Side-chain preferences of a minibinder against an NlpC/P60 family protein

The target, an NlpC/P60 family protein from Selenomonadales, is modelled with this sequence: MTDKEKLEREAIIKEALTWQKTPYHCGGRIKGAGTDCGLFILQVFENVGLLPHIEIPTYPIDIAANCATPMYLNKIKEYCHEVNREPLVGDIIVYKMKGSLVPHHAALCCDKEFIIHSHVKTGVTLSNRKGFKPFEVGIYSFDGWND

The starting design is a helical minibinder of 92 residues: MIEKVREYIKKMKEEAGKSPKKFLKYAAELLKFIQKEMKKGNADDELENLEYDLAFFFAFLAGGDMSPEKVVEEMMKSVEIFEKKLEEKEKQ

A model of the two together, with the target as the first chain:
Amino acid sequence: MTDKEKLEREAIIKEALTWQKTPYHCGGRIKGAGTDCGLFILQVFENVGLLPHIEIPTYPIDIAANCATPMYLNKIKEYCHEVNREPLVGDIIVYKMKGSLVPHHAALCCDKEFIIHSHVKTGVTLSNRKGFKPFEVGIYSFDGWND
Amino acid sequence: MIEKVREYIKKMKEEAGKSPKKFLKYAAELLKFIQKEMKKGNADDELENLEYDLAFFFAFLAGGDMSPEKVVEEMMKSVEIFEKKLEEKEKQ
Repeated sequence: MTDKEKLEREAIIKEALTWQKTPYHCGGRIKGAGTDCGLFILQVFENVGLLPHIEIPTYPIDIAANCATPMYLNKIKEYCHEVNREPLVGDIIVYKMKGSLVPHHAALCCDKEFIIHSHVKTGVTLSNRKGFKPFEVGIYSFDGWND
Repeated sequence: MIEKVREYIKKMKEEAGKSPKKFLKYAAELLKFIQKEMKKGNADDELENLEYDLAFFFAFLAGGDMSPEKVVEEMMKSVEIFEKKLEEKEKQ
């Protein structure tokens, strides 16, 4: 890992932490006012300067209450590549609950123990990865990183 | 199907102010029942939303992010929303 990549990974998490307690609002991208599981991550990457502003088409509110819908997953795959390793700082972890047919949640890896994510019941919060690990279906790294 | 769901919810309500352990036992049984019905194609959107909430609160519990008492409190909010929507459908 280059020094530039390490600093960028750290910047992602530093920015993400400033979003803590931002309430959940489907389609929202505003720190402190509202965001959802996918747009939270996208806006963090934009704010750090790793991605430009990217418009996401409006989608139905009731897409099975899923934040990591196929639309979000397709956008993740457009700018990130899947990795077959433990997540590094700033990697994206994608989740599928057992009853769901599609991946419908995503989080940023903060460290060995913690993720940060926007959840409908908590807003943006730190959570222990251990509780969510059974639902992990993919780990994605930003395409600008060589891991 | 819905009668079984109501049976689990009644048991959860009976334990909500008493035993988080017994409450969470019934919540886990309800979650498994809903997941079976979802695989059969029998679940509507409201039942799927309840499954989603229960599964996430169990993840928060398993990770230590929420105490059992907090999880019971939050699960009860989800149950009350589900029951209200079920009543609205029955009036139509």

The site on the target comprises the strand residues His104, His105, His117 and His119, a loop from Met97 to Leu101, another bearing Val120 and Lys121, and the stretch from Ser127 to Phe135. The binder meets it mainly through helix 3 and the following loop. All structures and binding outcomes here are computational estimates, and none has been measured. Each mutant is made from, and compared with, the incumbent, the best design so far.

1. A55V/D65E alters binder Ala55, which grazes target Met97, and the loop residue Asp65, which lies against target Ser127 and Asn128 and hydrogen-bonds to the Asn128 backbone. Predicted affinity is far lower. No reliable pose emerges, and the loss cannot be assigned to either mutation.

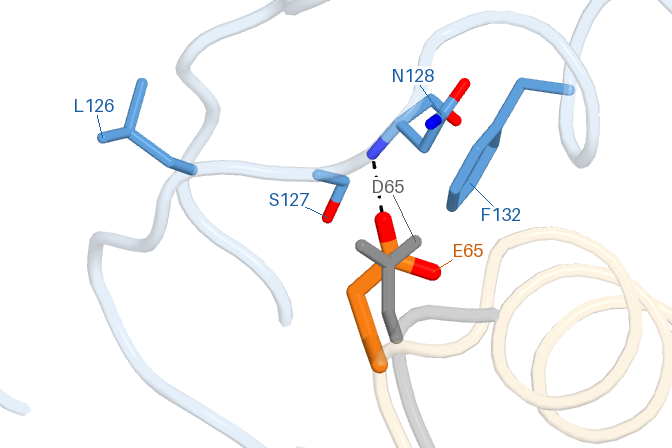
D65E beside target Ser127 and Asn128, with the old side chain gray, the new one orange and target residues blue. Each close-up shows one of several predicted models, with close polar atoms joined by dashes; the discussion ignores those that don't recur across predictions.

2. F56L replaces a binder ring that sits among target Met97, His105, His119 and Phe132. Computed binding drops sharply, and the complex cannot be modelled with confidence. Leucine is hydrophobic too, but probably lacks the broad, flat face that suits these aromatic neighbours.

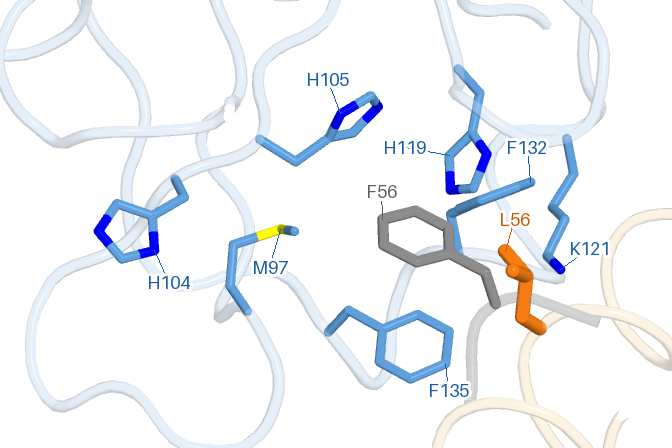
F56L among target Met97, His105, His119 and Phe132.

3. A59M lengthens binder Ala59, whose methyl rests on target Phe132. The mutant comes out behind in the prediction. Its placement is uncertain, but a long side chain may not fit where the helix comes so close to the target.

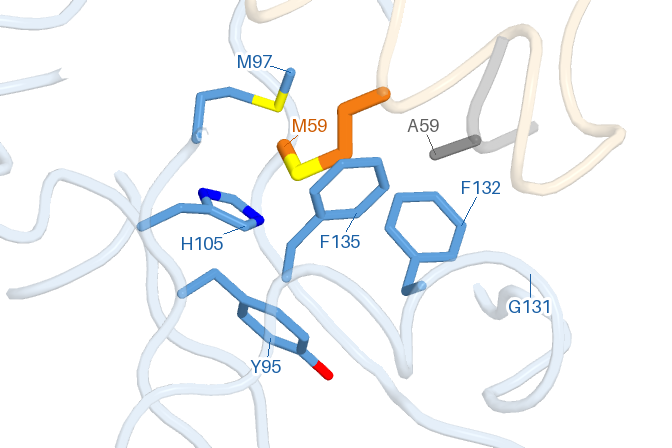
A59M near target Met97, Gly131 and Phe132.

4. D65G removes the binder side chain beside target Ser127 and Asn128. Predicted affinity is about the same, and the incumbent stays. The loop now uses its backbone, with Gly63, Gly64 and Gly65 hydrogen-bonding to target Asn128, Ser127 and Thr125, respectively. Binder Met66 reaches target Lys121, which loses its salt bridge to binder Asp53. The new contacts apparently offset the old.

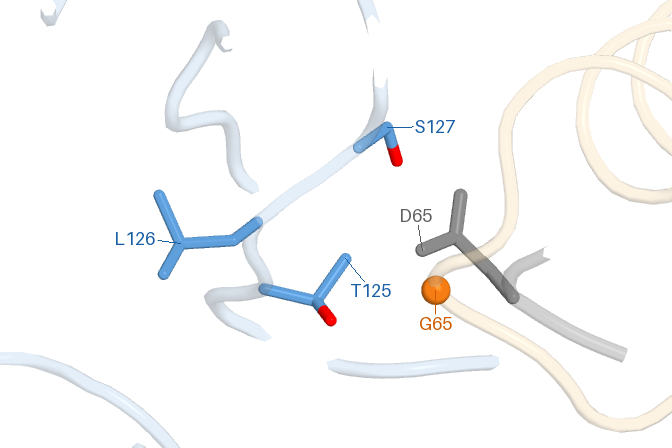
D65G near target Thr125 and Ser127, with the old binder laid onto the new pose.

5. F60D puts a small acid in place of binder Phe60, which contacts target His117, His119, Thr122 and Phe132. The modelled interaction gets much stronger, and this mutant becomes the incumbent. Asp60 hydrogen-bonds to target His119, while binder Glu51, Tyr52 and Asp53 gain packing on target Lys98, Val120 and Lys121, respectively. A short polar partner seems to suit the histidine, and shedding the ring may let the helix settle closer.

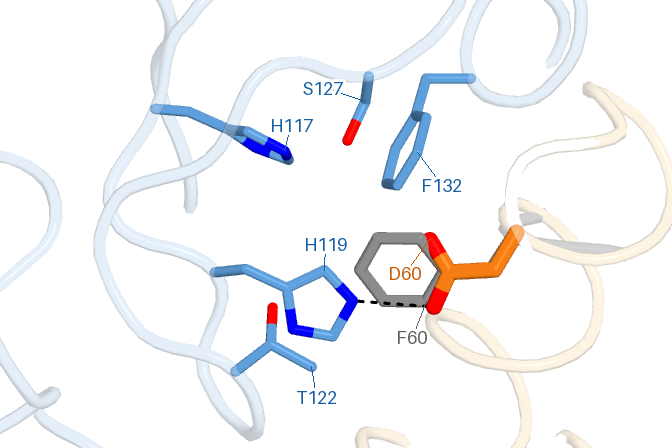
F60D beside target His117, His119 and Phe132.

6. F56I/F57Y changes binder Phe56, which now also touches target Val120, and Phe57, which lies on target Lys121. The pair is predicted to impair binding. Tyr57 keeps the lysine contact, but Ile56 misses target His105, which hydrogen-bonds to binder Tyr52 instead. Poorer filling at position 56 is a plausible cause, though the tyrosine substitution may contribute.

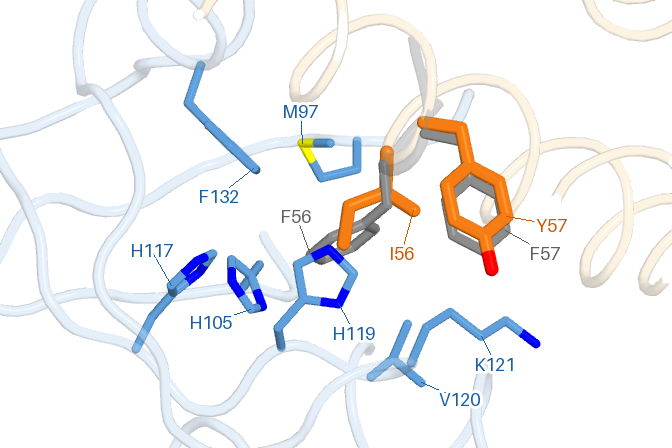
F56I/F57Y with target Met97, His105, His119 and Lys121.

7. E48K/D60K reverses the charges of binder Glu48, at the fringe of target Lys98, and Asp60, the partner of target His119. Computed binding goes down. Lys60 leaves the histidine and hydrogen-bonds to target Ser127 and the Leu126 backbone, while binder Glu51 loses its hold on target Lys98 and Gly99. These losses may outweigh the new bonds, but the mutations are not separated.

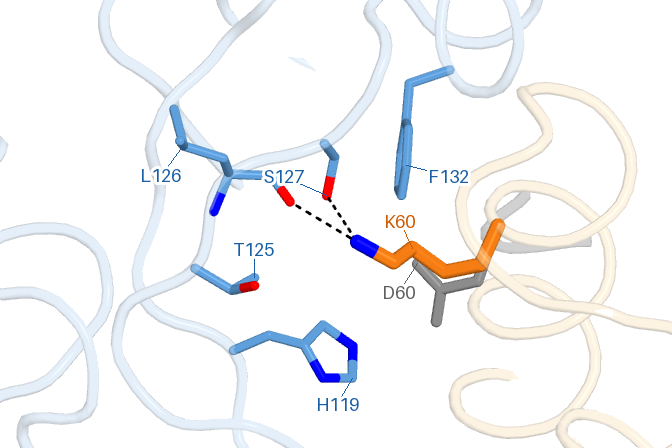
D60K with target His119, Leu126 and Ser127.

8. D60E/D65E adds a methylene to each of the binder aspartates facing target His119 and Asn128. Predicted affinity is much lower, with no dependable binding geometry. Since charge is conserved, reach probably matters at one or both positions.

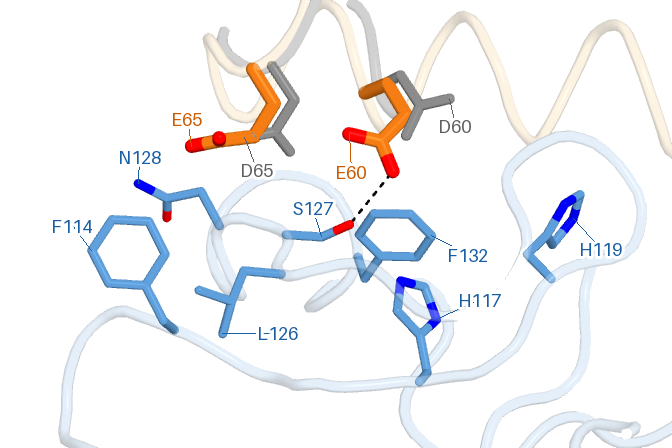
D60E/D65E near target His119, Ser127 and Asn128.

9. A59L places a branched side chain where binder Ala59 meets target Phe132. The mutant falls far behind in the prediction and finds no convincing pose. As with methionine, crowding is the likely explanation.

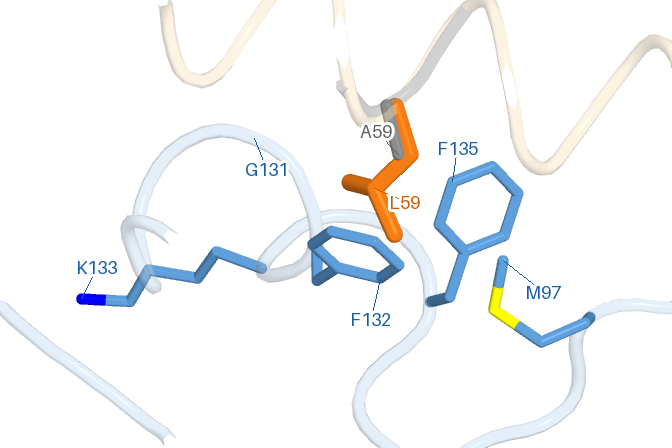
A59L near target Gly131 and Phe132, laid onto the earlier design's pose.

10. A59H/A62H puts rings at binder Ala59, against target Phe132, and Ala62, which skims target Lys130 and Gly131. The modelled interaction gets much weaker, and the binder's position is unresolved. This fits a shortage of room at 59 and leaves the tolerance of 62 unknown.

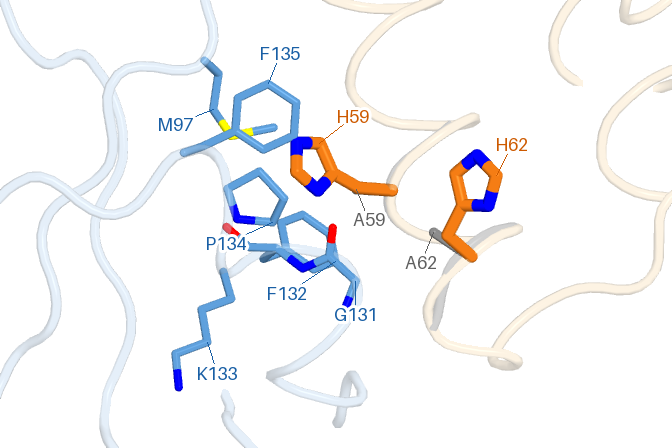
A59H/A62H near target Gly131, Phe132 and Phe135, laid onto the earlier design's pose.

11. A55D/F57I changes binder Ala55, now against target Phe135, and Phe57, against target Lys121. Predicted affinity is higher, and both mutations join F60D in the incumbent. Asp55 packs on target Met97 and hydrogen-bonds to the Lys98 backbone. Ile57 still touches Lys121, which gains a salt bridge from Glu74 and a hydrogen bond from Ser78, both on binder helix 4. The slimmer isoleucine may open access to the lysine, although either mutation could supply the gain.

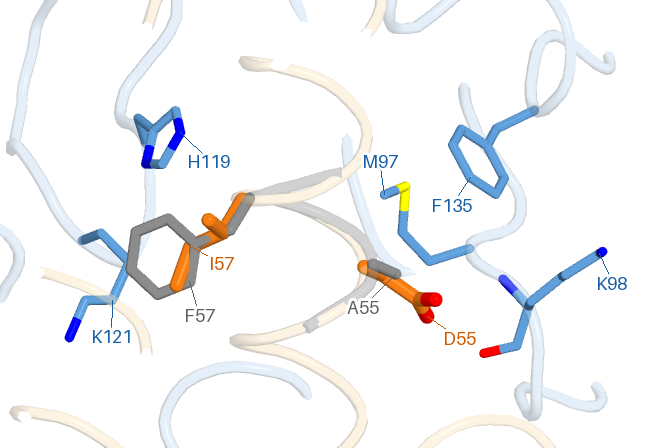
A55D/F57I with target Met97, Lys98 and Lys121.

12. E74N neutralizes and shortens binder Glu74, a salt-bridge partner of target Lys121. Computed binding goes down. Asn74 hardly reaches the lysine, and binder Gln35 loses contact with target Lys98. This single mutation suggests that the ion pair is useful.

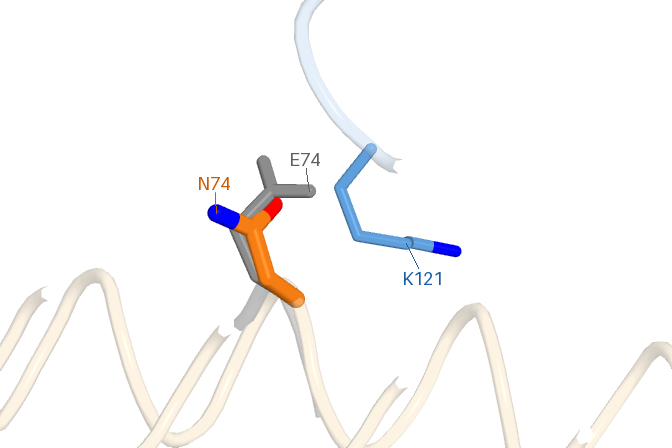
E74N beside target Lys121.

13. D55Q/F56Q puts amides at binder Asp55, bonded to the target Lys98 backbone, and Phe56, set among the target's histidines, Met97 and Phe132. It is predicted to impair binding severely. Gln56 hydrogen-bonds to target His105 and the Val120 backbone but abandons Met97, His119 and Phe132. Gln55 lacks the bond to Lys98, and binder Asp53 parts from target Lys121. The new polar contacts seem unable to repay these combined losses.

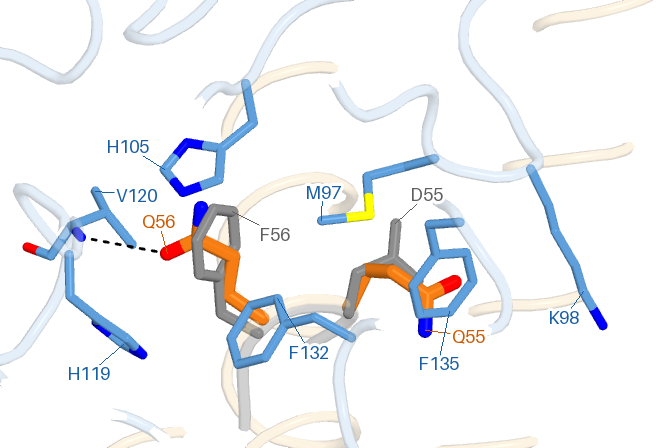
D55Q/F56Q among target Met97, Lys98, His105 and Phe132.

14. D45T removes the charge of binder Asp45, which touches target Ile63 and lies near the like-charged target Asp62. Computed binding is essentially unchanged, so the mutation is not kept. Thr45 packs on Asp62, while binder Gln35 and Asp55 lose packing and a hydrogen bond, respectively, with target Lys98. Any repulsion is perhaps minor, or its relief is cancelled by those losses.

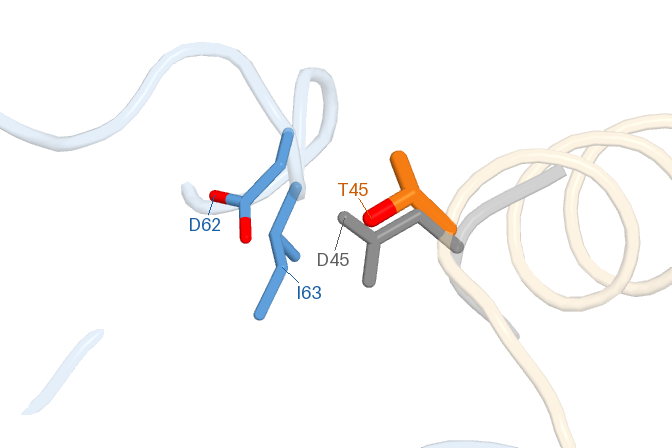
D45T beside target Asp62 and Ile63.

15. D45G/S78P alters the same binder aspartate along with Ser78, which hydrogen-bonds to target Lys121. The mutant comes out behind in the prediction. Gly45 makes no lasting contact, Pro78 only brushes the lysine, and the salt bridge from binder Glu74 disappears. Proline lacks a hydroxyl and may distort helix 4, though glycine could also loosen helix 3.

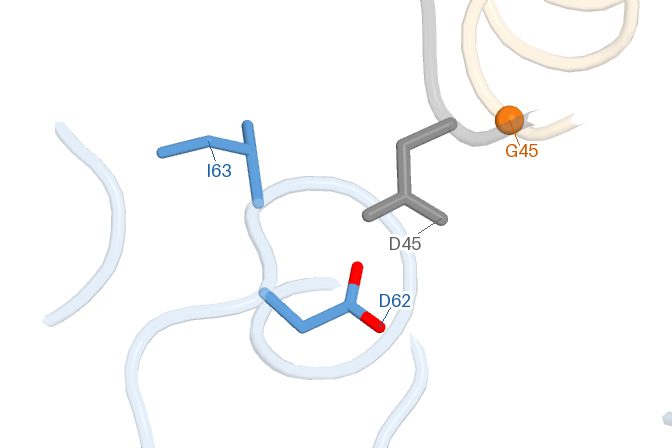
D45G near target Asp62 and Ile63.

16. F56D/A59G strips the ring from binder Phe56 and the methyl from Ala59, both in contact with target Phe132. Predicted affinity is far lower, and no trustworthy complex results. An acid among largely nonpolar neighbours is probably costly, which obscures the effect of glycine.

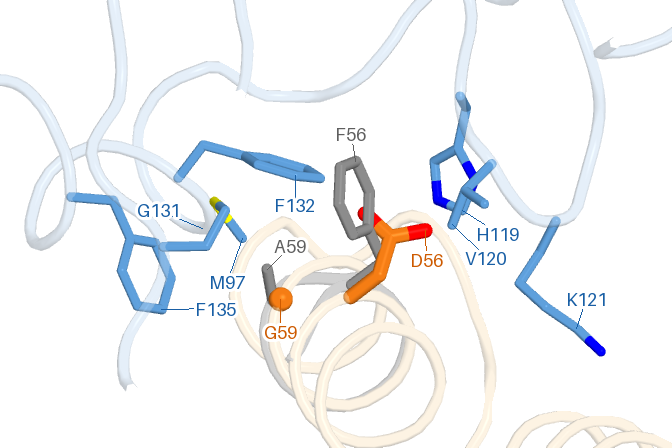
F56D/A59G near target Met97, His119 and Phe132, laid onto the earlier design's pose.

17. F56L is made again, now in an incumbent whose Phe56 touches target Met97, His105, His119, Val120 and Phe132. The modelled interaction gets weaker. This time a pose is available: Leu56 keeps the nonpolar neighbours but loses both histidines, and binder Asp53 loses its salt bridge to target Lys121. The ring appears necessary to span the whole pocket.

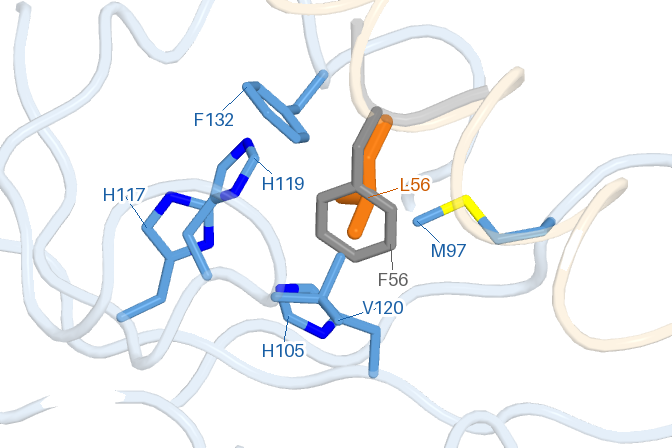
F56L with target Met97, His105, His119 and Val120.

18. N49Q/D65N lengthens binder Asn49, which rests on target Ile63, and neutralizes Asp65, beside target Ser127 and Asn128. Computed binding falls steeply. Asn65 keeps the aspartate's contacts, while Gln49 only grazes target Ala65 and Val120. Binder Tyr52 and Asp60 lose packing on target Met97 and His119, respectively. These shifts do not readily explain so large a drop.

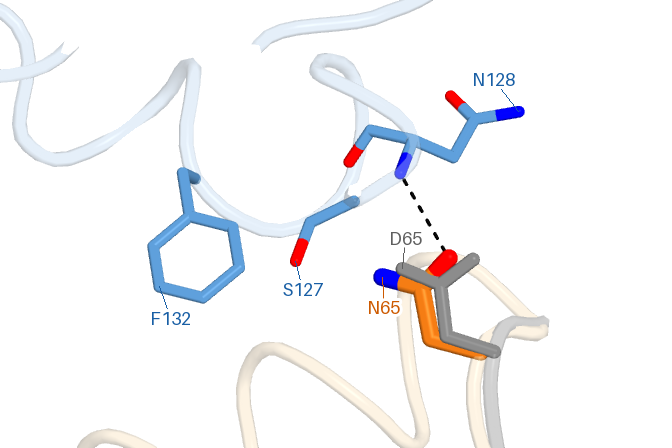
D65N beside target Ser127 and Asn128.

19. E48I/D53E changes binder Glu48, now in slight contact with target Asn66, and Asp53, which forms a salt bridge with target Lys121. The pair is predicted to improve binding and enters the incumbent. Glu53 keeps the salt bridge and adds packing on target Val120, whereas Ile48 merely skims target Gly99. Binder Tyr52 leaves target His104. The longer acid is a plausible source of the gain, but it is not tested alone.

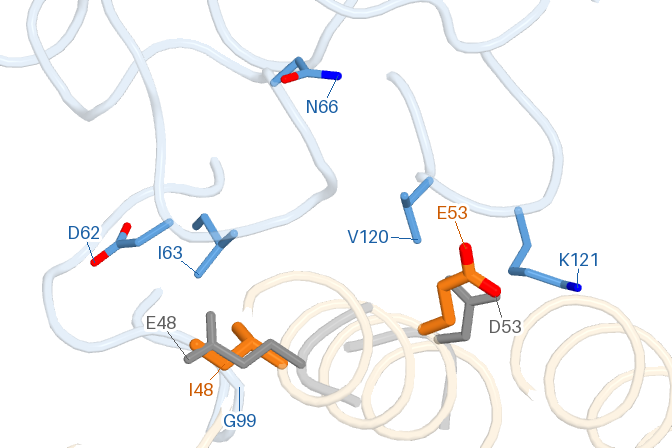
E48I/D53E with target Gly99, Val120 and Lys121.

The best design carries E48I/D53E/A55D/F57I/F60D. Its interface is modelled with confidence, and its predicted affinity is far higher than that of the start. Its sequence is: MIEKVREYIKKMKEEAGKSPKKFLKYAAELLKFIQKEMKKGNADDELINLEYELDFIFADLAGGDMSPEKVVEEMMKSVEIFEKKLEEKEKQ

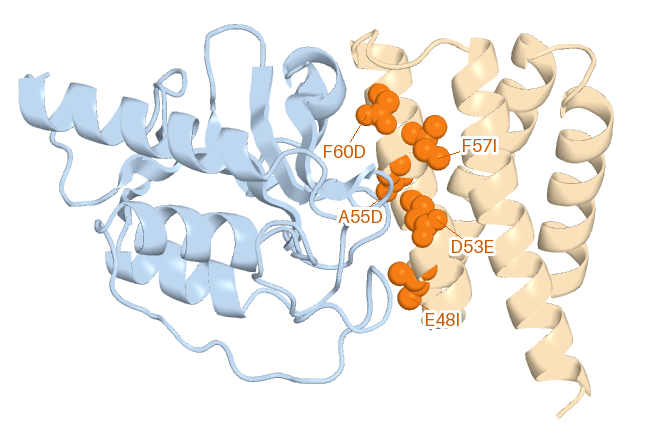
The final complex, with the target pale blue, the binder pale orange and side chains that differ from the start as orange spheres.

Against this target, the predictions favor an aromatic anchor surrounded by well-placed polar groups. Binder position 56 prefers phenylalanine, spanning target Met97, His105, His119, Val120 and Phe132. Position 59 needs the small size of alanine against Phe132, and position 60 does best with aspartate bonded to His119. Around target Lys121, the favored arrangement has glutamates at binder positions 53 and 74, serine at 78 and isoleucine at 57. Binder Glu51 and Asp55 bond to the backbone of target Lys98 and Gly99, with Tyr52 packed alongside. Of these choices, Glu53, Asp55 and Ile57 are supported only in combinations, as is the peripheral Ile48. Binder Asp65 bonds to the target Asn128 backbone, although glycine is tolerated in the starting design.

The predictions argue against replacing the ring at 56, adding bulk at 59, and weakening the contacts from helix 4 to target Lys121. Longer side chains at 60, and glutamate or asparagine at 65, also accompany lower computed binding, though only in double mutants.